# Mutating a minibinder against an RNase H-like domain

The target is a reverse transcriptase RNase H-like domain-containing protein from Bilateria: MLAHPSHTAPIAITTDASDYAVGAVYEQWVGGAWQPLAFFSRQLSPSERKYSTFDRELLGLWLAIRHFRFLLEGREFTAYVDHKPLTFAMSKAAEPWSARQQRQFSFISEFTDARGW

The starting design is a 65-residue minibinder: QLSPEEREKRAEAGEKFIENLGKLLKIRDEHPDLTDEQYKKIRKAFFENNGDIDAALKVLEEIKQ

The predicted pose of the binder on its target:
Amino acid sequence: MLAHPSHTAPIAITTDASDYAVGAVYEQWVGGAWQPLAFFSRQLSPSERKYSTFDRELLGLWLAIRHFRFLLEGREFTAYVDHKPLTFAMSKAAEPWSARQQRQFSFISEFTDARGW
Amino acid sequence: QLSPEEREKRAEAGEKFIENLGKLLKIRDEHPDLTDEQYKKIRKAFFENNGDIDAALKVLEEIKQ
């Protein structure tokens, strides 16, 4: 059973790709913790299973953003991706408009593998 | 700088980047004959040029001749 969405809480998606599927969770930051609100999963096609780890994670990230689009639309969010080469590539490509670089406004605020606490 | 216009411009840039990312992924679907190494070159051009899909498409055209 999922909690009720907040329009003002910070939001994030967390994605993961395995050899056979991609998955994601949409989360909000409430009460000092990430609270899951929605889940997404999809099996990889035979051709997609042959992708590199980088490209499976990239596919998973894009599919998650598209799936959660209406929850993400008009809001800043963080994407947690468990593949450092991809987080680095996305962050570098986003440098001109990234909230981390600009400190104030971005559709996507951060690509990171660190959920660290 | 707190201009509303600048905030909207950055949000639009992020949305455009995600749109272009979809186009990058679609290249692979539309060209199943690409090898992994060929796709890596196309993808590299995309990311090295801040999500410029035209840079990626130029590499695709060079590969296809």

The site is largely helical. Target F54, L58, L59, W62 and M90 form a nonpolar face, with Y51 and the acidic D55 toward one end and W97 toward the other. The binder covers the face with F17, I18, L21 and L25 from helix 1 and F47 from helix 2, while its R28 and R43 form salt bridges with D55.

All structures and effects on binding here are computed estimates, untested by experiment. Each trial mutates the parent sequence, meaning the best design up to that point.

## The nonpolar face and its rim

Trial 1. Is L21H/R43K/F47W a gain, a loss or a wash?

Result: A large predicted loss. In the parent, L21 rests on target L58, W62 and M90, F47 lies against F54, L58, A89 and M90, and R43 pairs with D55. The variant has no reliable pose, so explanations are inferences: histidine adds polarity to a greasy patch, tryptophan adds bulk, and lysine offers fewer hydrogen bonds than arginine.

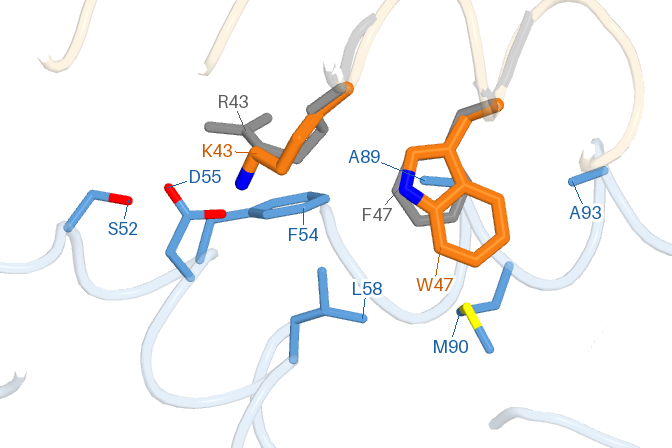
F47W and R43K, overlaid on the parent's pose near target F54, D55 and L58, with old side chains gray, new ones orange and target residues blue. In every panel, a dashed line is a polar contact in that particular model; only those that persist from model to model count as bonds in the text.

Trial 2. If the parent sequence acquires R7L/E15F/F47T, which way does binding move?

Result: Sharply downward, by prediction. On helix 1, R7 has no lasting contact and E15 only grazes target F107. F47T is the likeliest cause, since small, polar threonine cannot cover what the ring covers, but the model cannot place this variant with confidence.

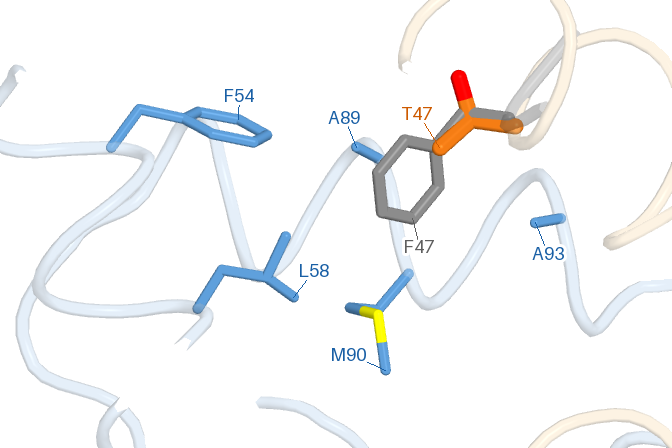
F47T, overlaid on the parent's pose beside target F54, L58, A89 and M90.

Trial 3. How would a binder carrying G14A/G22F/R28K fare against the parent?

Result: Much worse, according to the model, and without a dependable pose. Binder G14 skims target W97 and F107, and G22 skims W62, so a ring at 22 may find no room. Lysine keeps R28's charge but may not reproduce its fit against Y51 and D55.

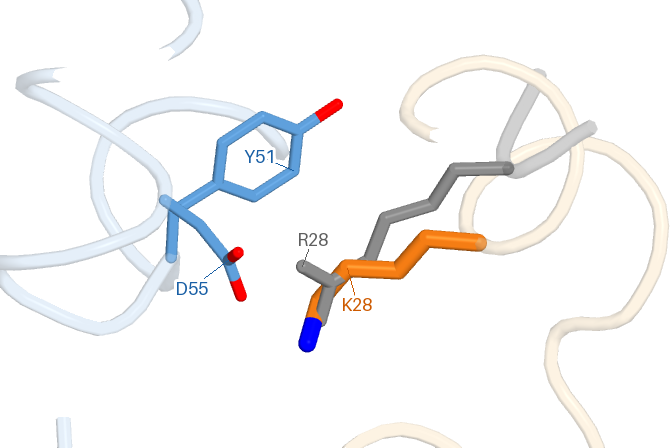
R28K with target Y51 and D55.

## Helix 2 and its neighbors

Trial 4. Does G14A/Y39F help, hurt or make no difference?

Result: The prediction is a wash. The pose shifts, and the new methyl group at binder position 14 settles against target W97. On helix 2, F39 leans on target D55 as tyrosine does, suggesting that the hydroxyl is dispensable.

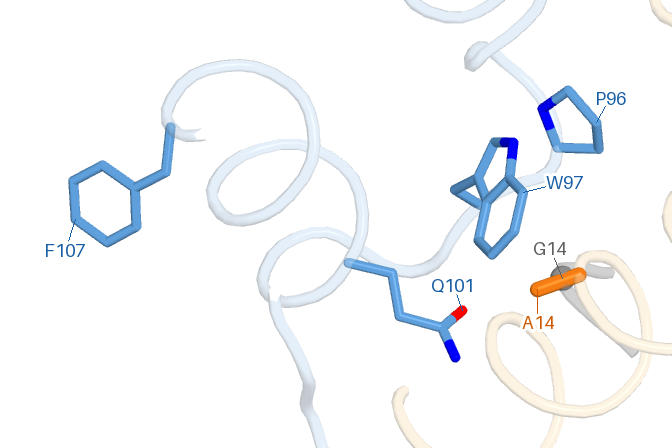
G14A near target P96, W97 and F107.

Trial 5. Suppose the parent takes G14A/Y39V instead. Where does binding go?

Result: Downward, the model predicts. V39 hardly reaches target D55, and A14 only brushes W97. This variant differs from the previous one at position 39 alone, so valine accounts for the gap between them, probably because it is too short to replace a ring.

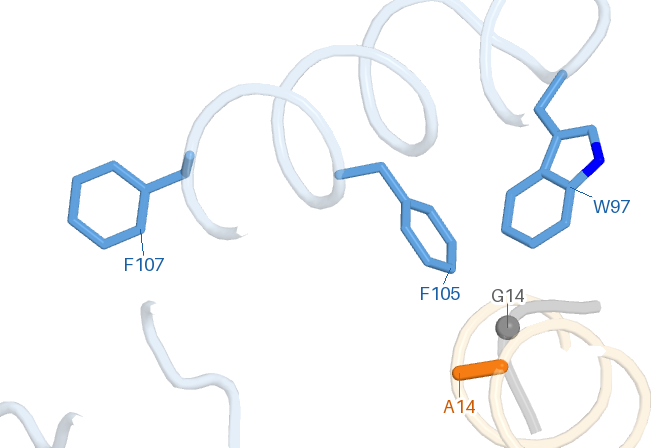
G14A near target W97, F105 and F107.

Trial 6. With L21M/L25K/F47M, how would the binder compare with its parent?

Result: It is expected to do far worse. No trustworthy pose emerges. L25 normally nestles against target L58, L59 and W62, where lysine would bring a charge into nonpolar surroundings. The methionines remain hydrophobic, but their flexibility may make them poor substitutes for L21 and F47.

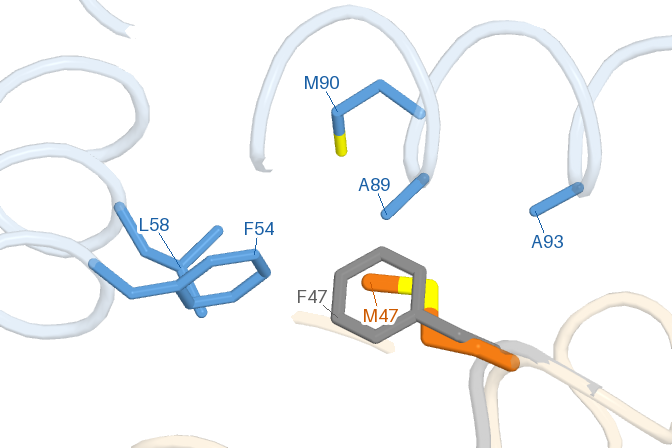
F47M, overlaid on the parent's pose among target F54, L58, A89 and M90.

Trial 7. Gain, loss or wash for L25D/D36N/F47Y?

Result: A heavy computed loss, with the binder's placement uncertain. Aspartate at 25 would be costly to bury, and tyrosine at 47 adds a hydroxyl to a nonpolar contact. D36, on helix 2, only grazes target K50 in the parent, and its mutation cannot be judged in this company.

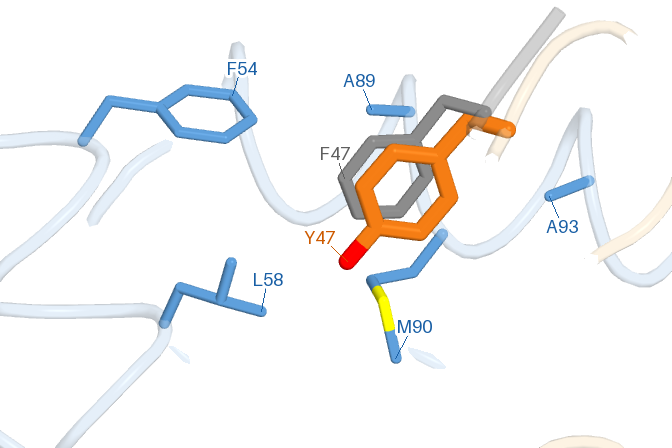
F47Y, overlaid on the parent's pose next to target F54, L58 and M90.

Trial 8. In which direction would D36N/K44Q move binding?

Result: Upward, by prediction, and this becomes the parent sequence. N36 hydrogen-bonds to the backbone of target K50 and lies against Y51, although binder L21 loses touch with M90. Asparagine's amide can donate a hydrogen bond, which a charged aspartate cannot. Position 44 has no lasting contact before or after, so D36N is the plausible contributor, though it is not tested alone.

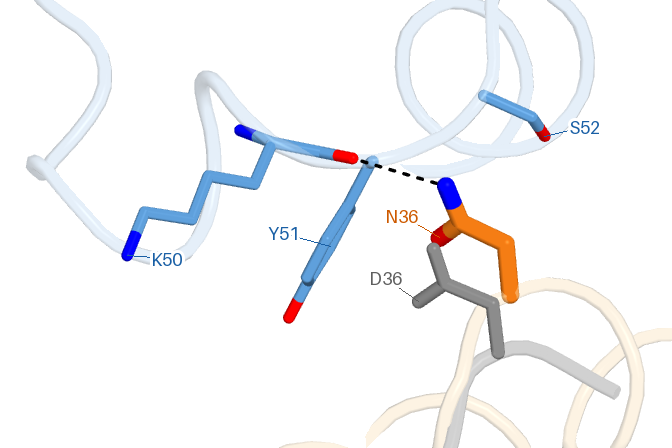
D36N beside target K50, Y51 and S52.

## The flanks near W97 and D55

Trial 9. How would R10N/G51F fare relative to this parent?

Result: Far worse in the prediction. Binder position 10, on helix 1, trades target W97 for Q104. In the binder's loop, G51 only skims A93, whereas F51 presses on M90, A93 and W97. The pose shifts, parting binder A13 from W97, F17 from A93 and N36 from Y51. The new ring seems to gain contacts at the expense of established ones.

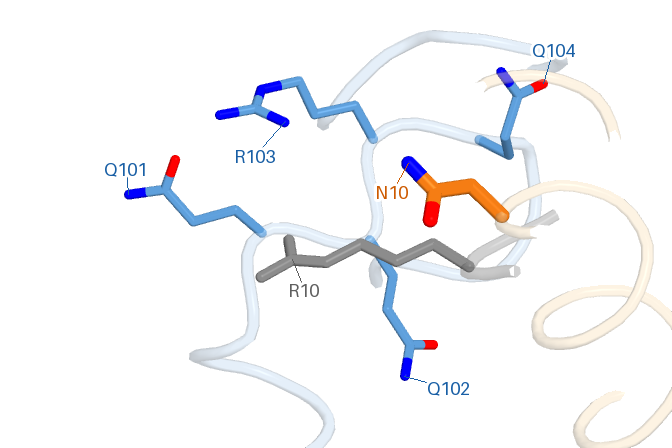
R10N near target Q101, Q102 and Q104, with the parent overlaid on the new pose.

Trial 10. Is R43Q/N50F a gain, a loss or neither?

Result: A large modeled loss. Q43 hydrogen-bonds to target D55 but gives up the salt bridge and the contact with F54. Binder N36 loses its hold on K50 and Y51. There are compensations: F50 in the loop meets A93 and P96, and binder D29 hydrogen-bonds to Y51 and escapes the like charge of E48. Apparently these cannot make up for the losses.

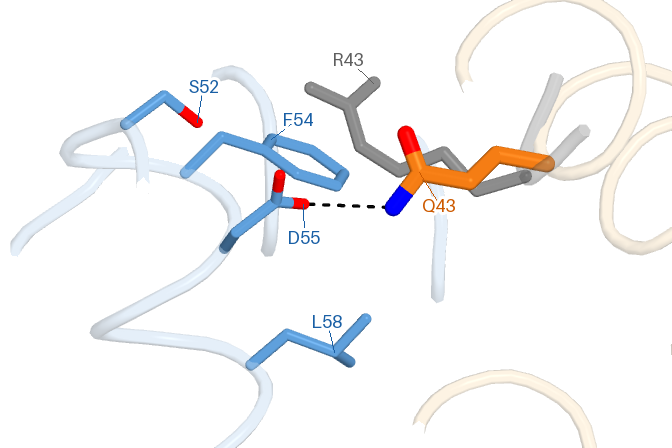
R43Q with target S52, F54, D55 and L58.

Trial 11. If the parent acquires R10N/R28N, which way does binding go?

Result: Steeply downward, in the computed comparison. N10 only brushes target W97 and Q104. N28 still meets Y51 but, being short and neutral, makes no salt bridge with D55. Binder N36 and Y39 lose their contacts too, while L21 regains M90 and D29 hydrogen-bonds to Y51. The lost charge pair is a reasonable suspect, but R10N appears in both this trial and trial 9 and may share the blame.

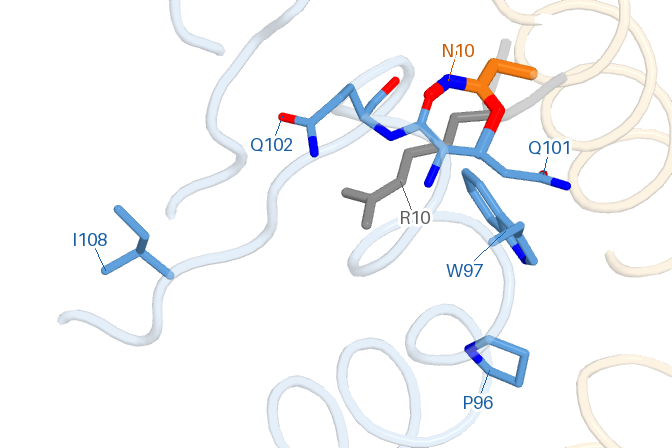
R10N near target P96, W97 and Q101.

## Helix 1 and the surrounding contacts

Trial 12. How would a binder with F17Y/L21W stand against the parent?

Result: It is predicted to be much worse, and no convincing pose is found. F17 sits against target M90, A93 and W97, and L21 against L58. Both replacements are larger and add a polar group, which this close nonpolar packing may not accommodate.

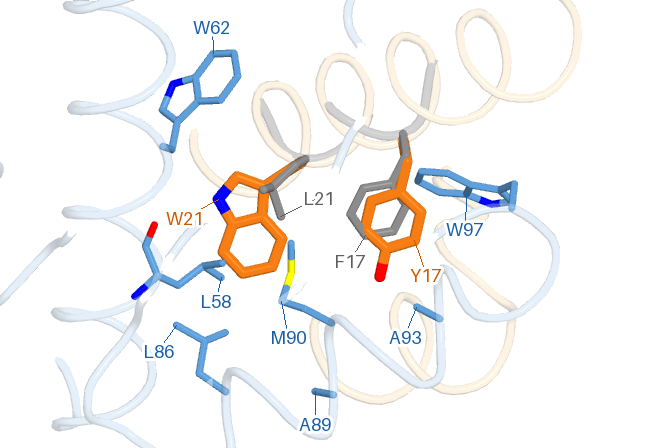
F17Y and L21W, overlaid on the parent's pose near target L58, W62, M90 and W97.

Trial 13. Does I18F/N36D/N50G come out ahead, behind or level?

Result: Behind, by prediction. I18 touches target I65 and F107; in a shifted pose, F18 lies against W62, I65 and R66 and makes a backbone hydrogen bond with W62. Restoring D36 removes the contacts with K50 and Y51, which may explain the decline. G50 remains marginal, near A93.

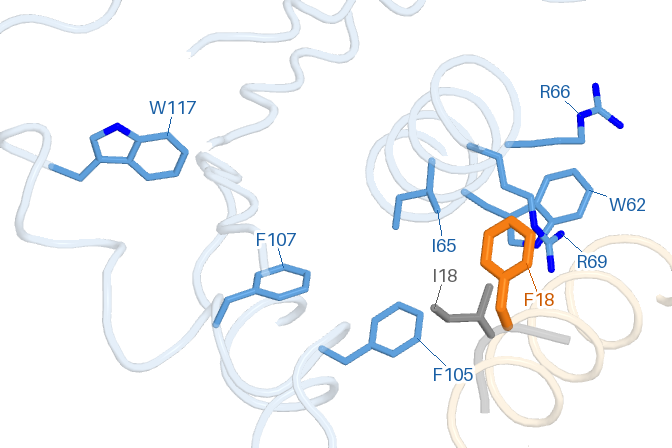
I18F among target W62, I65, R66 and F107.

Trial 14. Where would E15K/R43Y take binding?

Result: A long way down, the model suggests. Binder position 15 has no persistent contact with either residue. Tyrosine cannot replace R43's charge pairing with target D55, and the binder adopts a different pose, with Y43 against the target's F39. Losing that anchor plausibly permits the move.

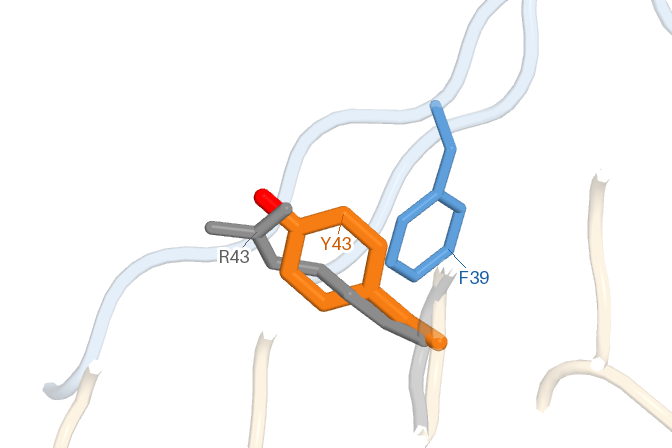
R43Y beside target F39, with the parent overlaid on the new pose.

Trial 15. Were the binder to carry E15F/L21I/Y39S, how would it fare?

Result: Far worse is the prediction, with no well-defined pose. E15 has no regular partner to lose. Isoleucine branches closer to the backbone than leucine and may fit target L58 less well, while serine, like valine earlier, probably falls short of D55.

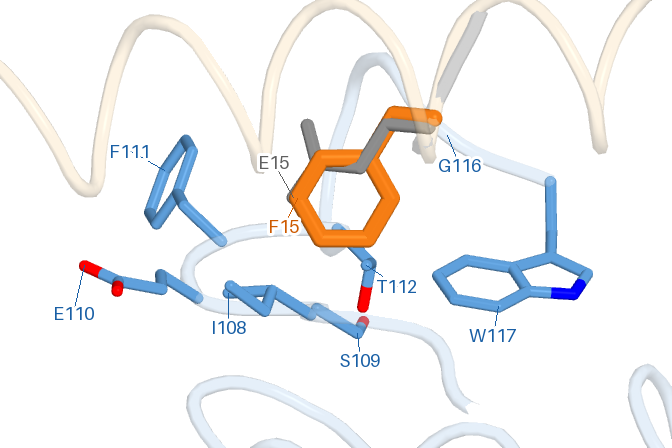
E15F, overlaid on the parent's pose near target I108, F111 and W117.

Trial 16. Is R10K/I18F/N50K a gain, a loss or a wash?

Result: A predicted gain, and the parent sequence takes all three mutations. K10 keeps the contact with target W97, and K50 stays peripheral, near K92 and A93. F18 again meets W62, I65 and R66, with the backbone hydrogen bond to W62, this time with binder N36 retained. Its broad ring may suit that surface better than isoleucine, though no variant isolates the effect.

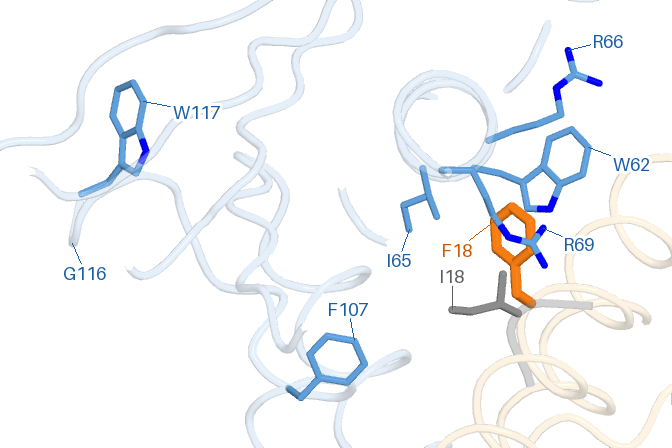
I18F with target W62, I65, R66 and R69.

Trial 17. If this parent acquires R43E/G51A, which way does binding move?

Result: Strongly downward, by the model's estimate. Glutamate would set a negative charge beside target D55 in place of a salt bridge, and alanine might crowd A93. With no credible pose, repulsion is a likely explanation that cannot be confirmed.

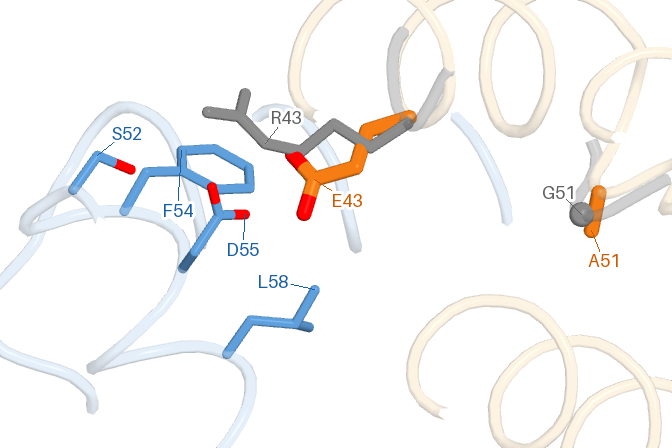
R43E and G51A, overlaid on the parent's pose, with target F54, D55 and L58 drawn.

## The whole interface

The best design comes from trial 16 and carries R10K/I18F/D36N/K44Q/N50K: QLSPEEREKKAEAGEKFFENLGKLLKIRDEHPDLTNEQYKKIRQAFFENKGDIDAALKVLEEIKQ

It is predicted to bind better than the start, with a confidently modeled interface. In that model, binder E15 also forms a salt bridge with target R69, while binder D29 remains near the like charge of E48.

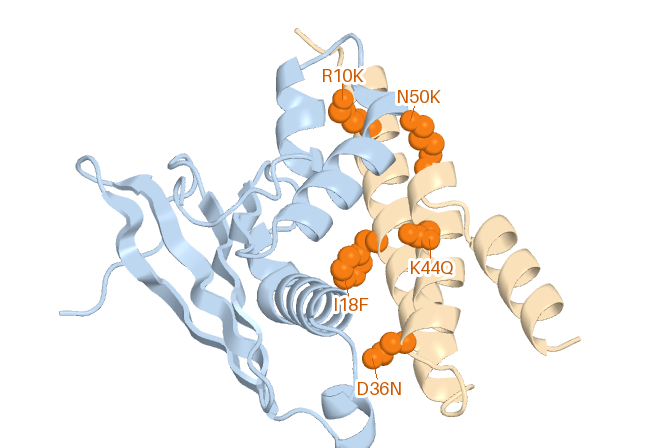
The final complex, with the target pale blue, the binder pale orange and side chains that differ from the start as orange spheres.

Because every trial combines mutations, preferences at single positions are inferences. On the target's nonpolar face, the predictions favor binder F17, L21, L25 and F47, with F18 against W62, I65 and R66. Around target D55, they favor arginines at binder positions 28 and 43 and an aromatic ring at 39. At the edges, they favor N36 for the backbone of target K50 and a long side chain, lysine or arginine, at position 10 beside W97.

They disfavor charge or polarity on the nonpolar face, reshaping positions 21 and 47, shrinking position 39, crowding the binder's glycines at 22 and 51, and giving up either arginine that pairs with D55.